Reading a minibinder's interface with a MarR family regulator

The target, a MarR family winged helix-turn-helix transcriptional regulator from Pseudonocardia: MQAESPPADEPVPTLLSLFRHATRQMAGELLSRLAEAGYEGITLSAHLVFESLPPGGARLTSVAARIGMTHQAAGEVVSDLVLRGFLARVPDPADRRARLVVLTDDGRRLVRVALAEIAVIERSWLDGLAAAGLSGDLRATLRTTAGAGRSADRPRPGGAPDRHPGTLPADPGRPPG

The starting binder, 72 residues long: SEDDLKDFRSLFREALDEQAENSLKNGSTEEQVLEYAQQLADHYKNEPEEYRKIAEEVLEEFKEEFRRRMGQ

Predicted complex (target, then binder):
Amino acid sequence: MQAESPPADEPVPTLLSLFRHATRQMAGELLSRLAEAGYEGITLSAHLVFESLPPGGARLTSVAARIGMTHQAAGEVVSDLVLRGFLARVPDPADRRARLVVLTDDGRRLVRVALAEIAVIERSWLDGLAAAGLSGDLRATLRTTAGAGRSADRPRPGGAPDRHPGTLPADPGRPPG
Amino acid sequence: SEDDLKDFRSLFREALDEQAENSLKNGSTEEQVLEYAQQLADHYKNEPEEYRKIAEEVLEEFKEEFRRRMGQ
Repeated sequence: MQAESPPADEPVPTLLSLFRHATRQMAGELLSRLAEAGYEGITLSAHLVFESLPPGGARLTSVAARIGMTHQAAGEVVSDLVLRGFLARVPDPADRRARLVVLTDDGRRLVRVALAEIAVIERSWLDGLAAAGLSGDLRATLRTTAGAGRSADRPRPGGAPDRHPGTLPADPGRPPG
Repeated sequence: SEDDLKDFRSLFREALDEQAENSLKNGSTEEQVLEYAQQLADHYKNEPEEYRKIAEEVLEEFKEEFRRRMGQ
């Protein structure tokens, strides 16, 4: 969509807020496209769970850690997806008390559709960003800036200020509607 | 160990039963339930022979009982 300048007396949105908005918009677009393809109610959380699963499956604790959710929240998402037939829980031969969350064939089919729709969404956003004057390889730049995908190495101290130079938080500036 | 294999056998049967129950609630046909069960067993195809064999045995027991319960 077209970028617009904020009013002169409105605070400049933080990058945190802008990335949050973009994520919500992309997730909403994915949800809508998946619904049109016959997959209702596939939320961002569900998509993140699918992205976290290696081919051999993963324990719920690993899923929760990878996507930054609590065990309870990840468990609720996984349980819904199991009930709907996209995931299954199977025993882990390496640990008799553990279960692995794995994709079913229906889950793999959903993931393939979702990845195709994500590619369409990404192209539209990248075209729009280019039209707004952004050049270069956004994906490569973000990967470099975000530290090569090692999310577990960054958020160690709970609630502690991060090491970026301090910018006072702006008002959220999010009116209803 | 032998206890590990017994636990695996029991837990895998539970996984098959759970998946079947959920699939039927979602409108899956009997044939689809059997296909899904096969796919779960195939998950272990690269595990040591002992686990792979048990998964195959449990799968066949599940299929036989499932067909009998469905009256097919």

The site centres on the target's strand residues A88 to P91 and V102, with P93 in the adjoining loop. Around them lie the target's G56, L83 and T104, arginines R89, R96 and R99, and acidic D105 and D106. All mutations are in the binder; G56 and every residue numbered above 72 belong to the target.

Every structure and every effect on binding here is a computational judgement, not a measurement. Each variant is built on and compared with the incumbent, the best design so far.

Does combining F12->L, A15->V and E47->Q favour or disfavour binding?

Result: It strongly disfavours predicted binding. In the starting design, binder F12 and A15 in helix 1 rest on target P91 and V90, and loop residue E47 lies against P93. The variant has no reliable pose. A branched valine may crowd the strand where alanine fits, but the three changes cannot be separated.

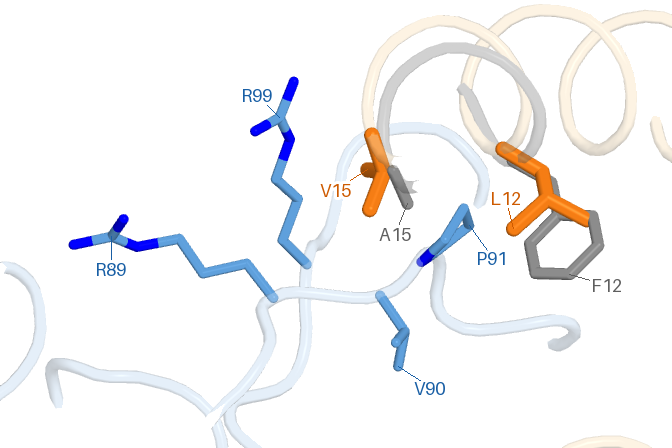
A15->V and F12->L near target V90 and P91, with old side chains gray, new ones orange and target residues blue. Each close-up shows one of several predicted models, with close polar atoms joined by dashes; the discussion ignores those that don't recur across predictions.

Would a variant with F12->D, Y36->K and Q39->M bind less well than the incumbent?

Result: Yes, far less well, by prediction. In the incumbent, helix 2 residues Y36 and Q39 hydrogen-bond to target D106 and D105. Again no dependable pose emerges. Putting a charged aspartate where F12 covers the nonpolar ring of P91 is one plausible cost.

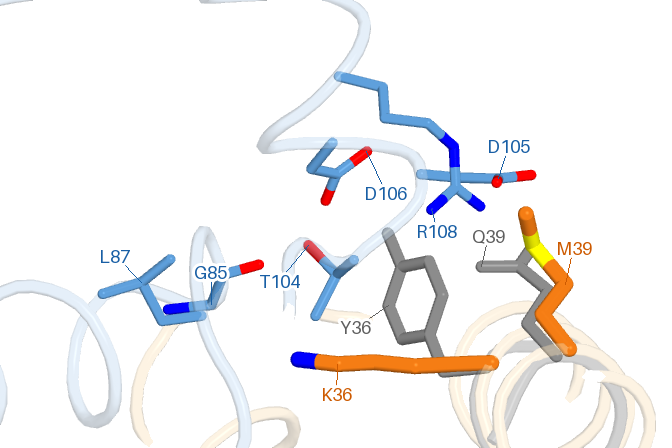
Y36->K and Q39->M near target D105 and D106, with the variant laid onto the earlier design's pose.

How does binding shift, if at all, with Y36->F, Q39->W and H43->L?

Result: Predicted binding hardly shifts. The pose moves, and helix 2 trades its hydrogen bonds to target D105 and D106 for packing: F36 on T104, W39 on V102, and L43 on V90 instead of G56. Binder L40 and Y44 lose contact with A88 and V90, so gains and losses may cancel.

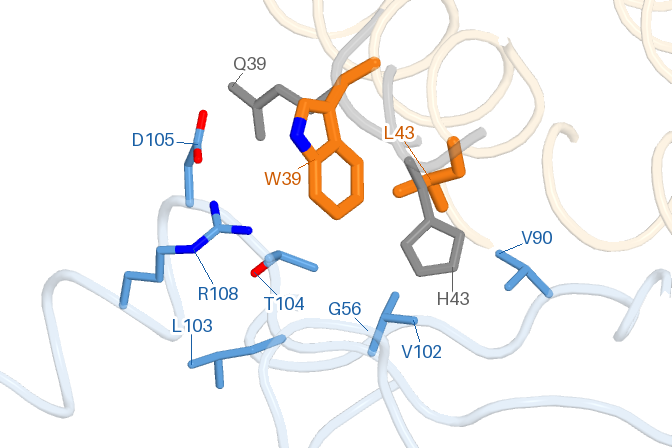
Q39->W and H43->L near target G56, V90, V102 and D105.

Before D3->E, L40->E and Y51->F go on the order sheet, do they hurt binding?

Result: Yes, modelled binding suffers badly, and the binder cannot be placed with confidence. In the incumbent, D3 only grazes target R96, Y51 in helix 3 lies on P93, and L40 in helix 2 sits on A88. Burying a carboxylate against that nonpolar strand is a likely problem, though untested alone.

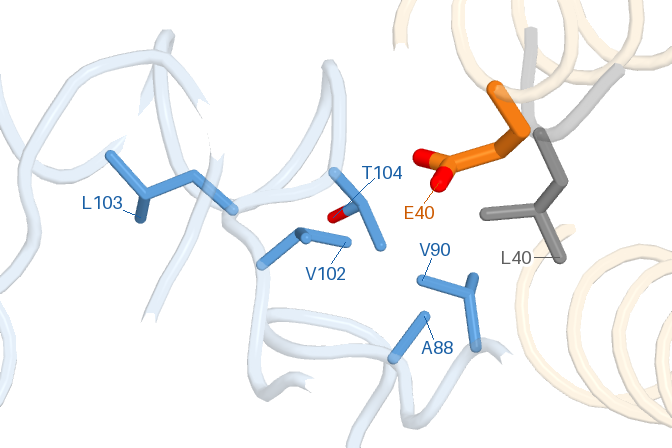
L40->E near target A88, V90 and V102.

Is the H43->I variant worth pursuing for binding?

Result: Not by itself; predicted binding is about unchanged. Histidine lay against target G56, whereas isoleucine meets V90 and V102, a natural hydrophobic match. Binder Q39 gains a hydrogen bond to R108 and D7 loses packing on R96, with no clear net benefit. The starting design remains the incumbent.

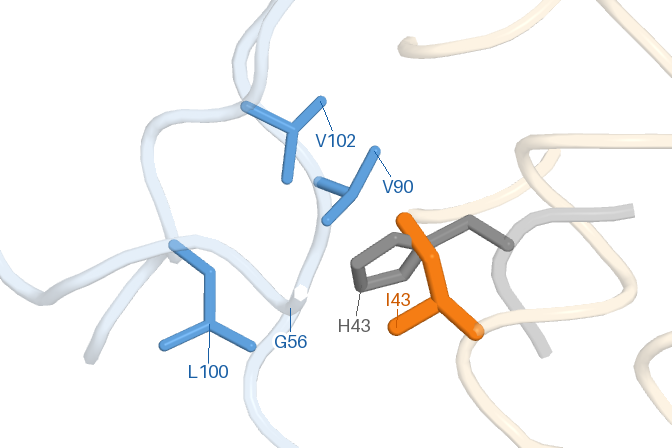
H43->I near target G56, V90 and V102.

Does combining S28->K, Q39->V and H43->I favour or disfavour binding?

Result: It favours binding in the prediction. Loop residue S28 had no steady partner, but lysine forms a salt bridge with target D106. V39 gives up glutamine's hydrogen bond to D105 and only brushes R108, while I43 again meets V90 and V102. Since H43->I alone was neutral, the gain presumably needs at least one of the other two, perhaps the new charge pair. All three mutations enter the incumbent.

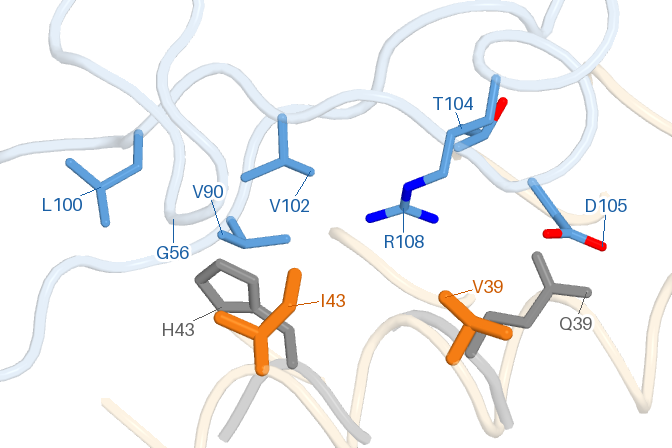
H43->I and Q39->V near target V90, V102, D105 and R108.

Would a variant with Q19->T, N22->I and E35->R bind less well than the incumbent?

Result: Yes, it is expected to bind less well. Position 19 remains marginal, near target A88. R35 turns a repulsion with D105 into a salt bridge but approaches the like-charged R109. In helix 1, I22 packs against V82 and L83 yet cannot make asparagine's hydrogen bond to the V82 backbone. That loss, with lost packing by binder N26 and L40, may outweigh the bridge.

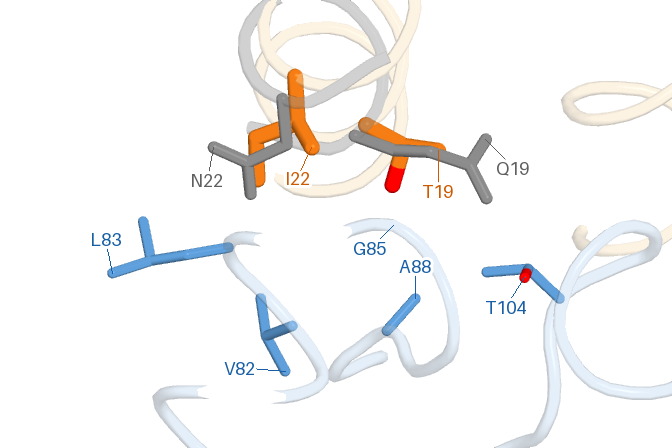
N22->I and Q19->T near target V82, L83 and A88.

How does binding shift, if at all, with L40->V?

Result: It shifts sharply downward in the model. Leucine spans target A88 and V90; the shorter valine reaches only V90. Binder Y36 rearranges toward L103 and T104, while N22 and N26 lose their packing on L83 and R84. This single mutation suggests that position 40 needs reach as well as hydrophobicity to seat the binder.

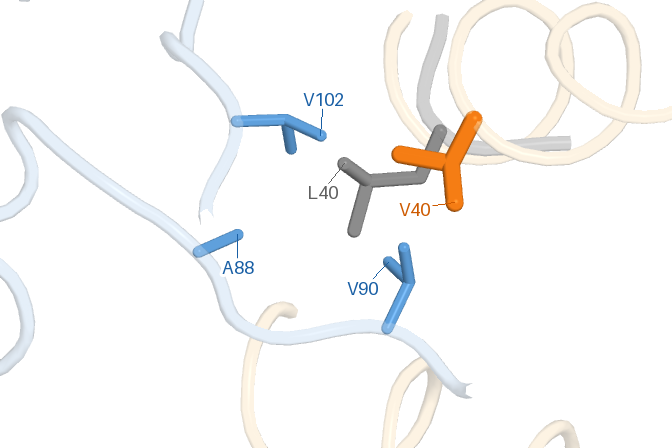
L40->V near target A88, V90 and V102.

Before D3->E, L11->G and Q19->F go on the order sheet, do they hurt binding?

Result: No, they are predicted to help. In helix 1, E3 loses a faint contact with target R96, and G11 gives up leucine's packing on P91. F19 settles on T104, which glutamine only skimmed. The new aromatic contact could be responsible, as could extra room near P91, but neither is isolated. All three are carried forward.

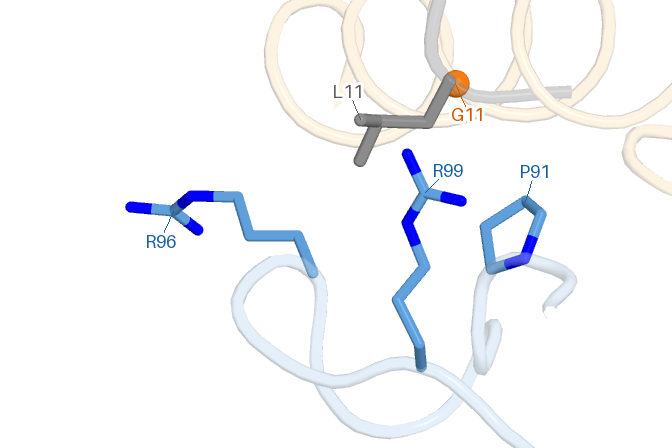
L11->G near target P91, R96 and R99.

Is the variant with N22->L, N26->D and I43->V worth pursuing for binding?

Result: No, its computed binding is much worse. L22 still packs but loses the hydrogen bond to the backbone of target V82. D26 loses asparagine's bonds to the L83 and R84 backbone and brings negative charge near D106. V43 keeps V102 but not V90, and binder E18 loses its salt bridge with R89. The amides probably matter because they can donate hydrogen bonds to backbone carbonyls, which leucine and aspartate cannot.

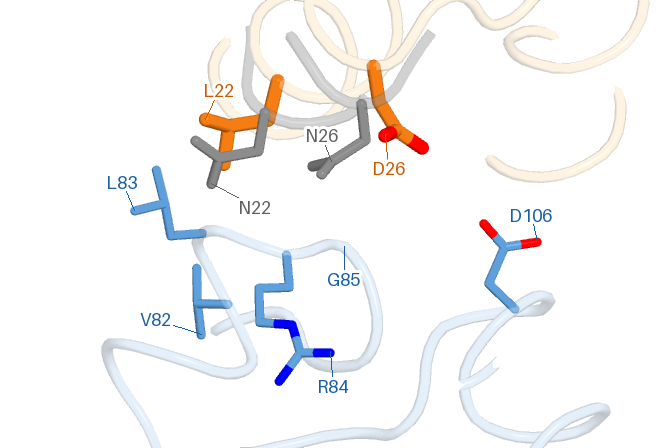
N22->L and N26->D near target V82, L83, R84 and D106.

Does combining F8->M, E14->I and Y51->I favour or disfavour binding?

Result: It heavily disfavours modelled binding. M8 still lies on target P91, but I14 forfeits the salt bridge with R99, and I51 scarcely reaches P93. Aromatic rings stack well on proline, so removing two of them may be costly.

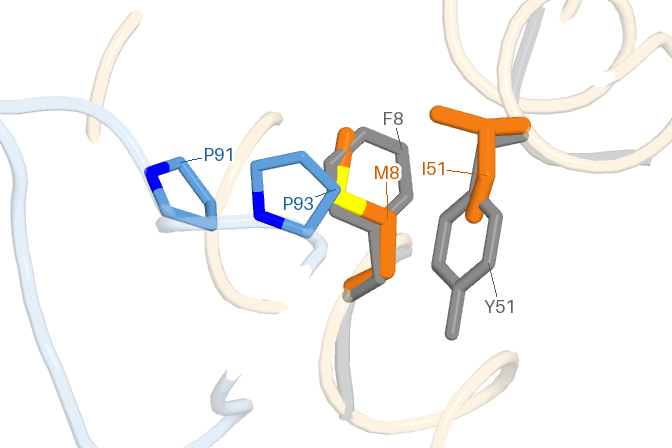
F8->M and Y51->I near target P91 and P93.

Would a variant with Y36->F, L40->S and Y51->H bind less well than the incumbent?

Result: Yes, the prediction is far weaker. F36 loses hydrogen bonds to target D106 and R109 and moves onto A88 and T104. Small, polar S40 leaves A88 and only grazes V90, and H51 lets go of P93. Since valine alone was damaging at position 40, serine is a strong suspect.

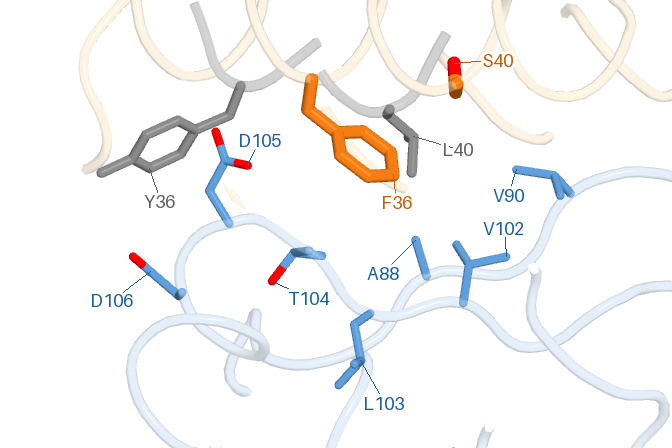
Y36->F and L40->S near target A88, V90, T104 and D106.

How does binding shift, if at all, with Y36->G?

Result: Predicted binding shifts upward. Tyrosine packed against target D105 and D106 and hydrogen-bonded to D106 and R109; glycine makes only a glancing contact with D105. The contacts do not explain the gain, though a bulky ring may have fitted awkwardly against this charged patch. G36 joins the incumbent.

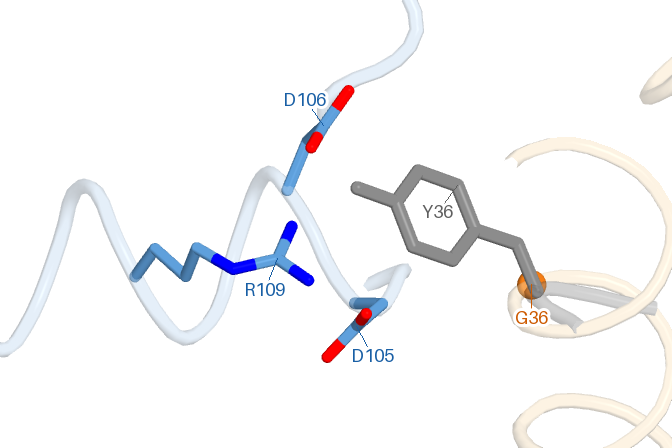
Y36->G near target D105, D106 and R109.

Before G11->W, N22->Q and V39->I go on the order sheet, do they hurt binding?

Result: Yes, expected binding falls steeply. W11 adds packing on target P91, and I39 lies on D105 as valine now does. The longer Q22 misses the V82 backbone. Binder N26 gains a bond to the R84 backbone, but E14 and E18 lose their salt bridges with R99 and R89. Tryptophan may wedge helix 1 away, although the change at 22 could also contribute.

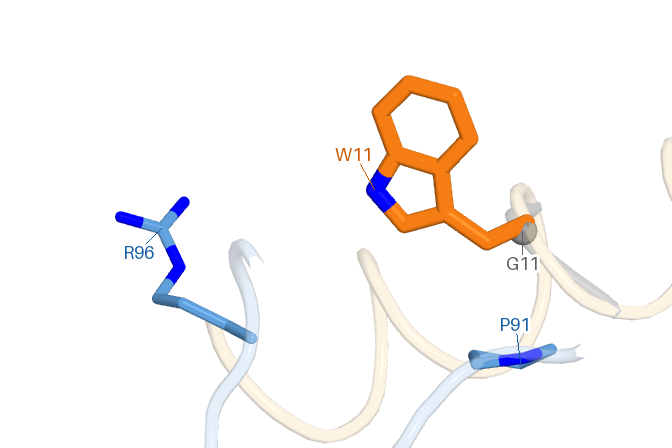
G11->W near target P91 and R96, with the old binder laid onto the new pose.

Is the variant with D7->H, E14->N and E47->A worth pursuing for binding?

Result: Not for binding, which is predicted to stay about level. H7 keeps its packing on target R96 without the salt bridge, N14 no longer engages R99, and A47 barely reaches P93. These charge pairs seem dispensable here, perhaps because water competes for them. That also makes the lost R99 bridge an unlikely sole cause of the earlier drop with E14->I.

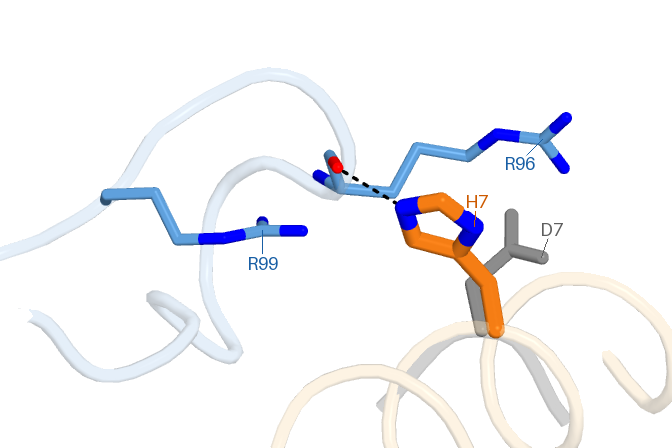
D7->H near target R96 and R99.

Does combining F8->Y, E14->L and Y44->I favour or disfavour binding?

Result: It greatly disfavours predicted binding. The pose moves, Y8 spreads over target P91, P93 and R96, L14 loses R99, and binder D7 loses R96. Y44 in helix 2 had packed on V90 and P93 while hydrogen-bonding to the P91 backbone; isoleucine does none of this. As the R96 and R99 bridges were just lost without evident harm, losing Y44 is the likelier cause.

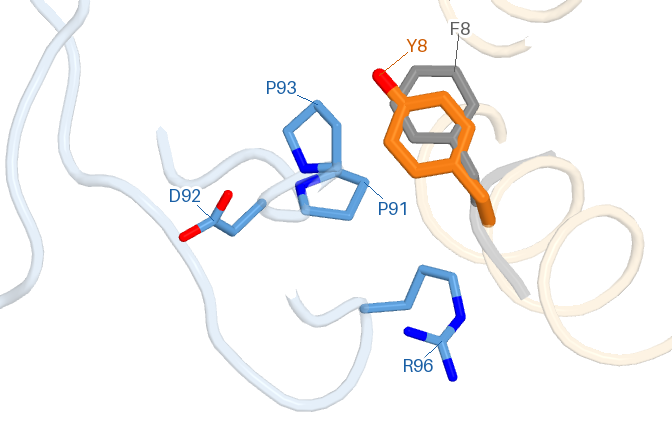
F8->Y near target P91, P93 and R96.

The best design overall carries D3->E, L11->G, Q19->F, S28->K, Y36->G, Q39->V and H43->I. It is predicted to bind far better than the start, with a confidently modelled interface.

Its sequence: SEEDLKDFRSGFREALDEFAENSLKNGKTEEQVLEGAQVLADIYKNEPEEYRKIAEEVLEEFKEEFRRRMGQ

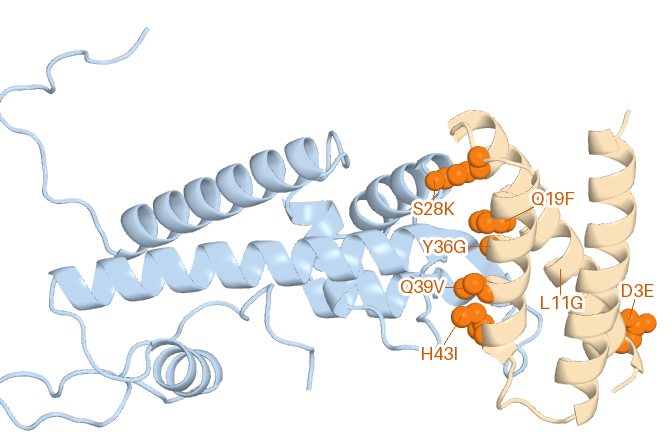
The final complex, with the target pale blue, the binder pale orange and side chains that differ from the start as orange spheres.

What does this target want from a binder? The predictions favour a hydrophobic centre against its strands, most clearly leucine at binder position 40 over target A88, alongside a small A15 on V90 and a tolerated I43 on V102. They favour keeping aromatic F8 and F12 on target P91, Y44 across V90 and P93, and Y51 on P93, and keeping asparagines at 22 and 26 to bond with the backbone of V82 and L83. These positions, apart from 40 and 43, were only tested in combination.

At the edges, the predictions favour glycine at binder position 36 and, within their combinations, glycine at 11, F19 on target T104, V39 by D105 and K28 paired with D106. Binder E18 keeps its bridge to R89 in the best design, while the bridges from D7 and E14 look negotiable. The changes to avoid, on these predictions, are a shorter or polar side chain at 40, tryptophan at 11, an acid at 26, and replacement of N22 or the proline-facing aromatics.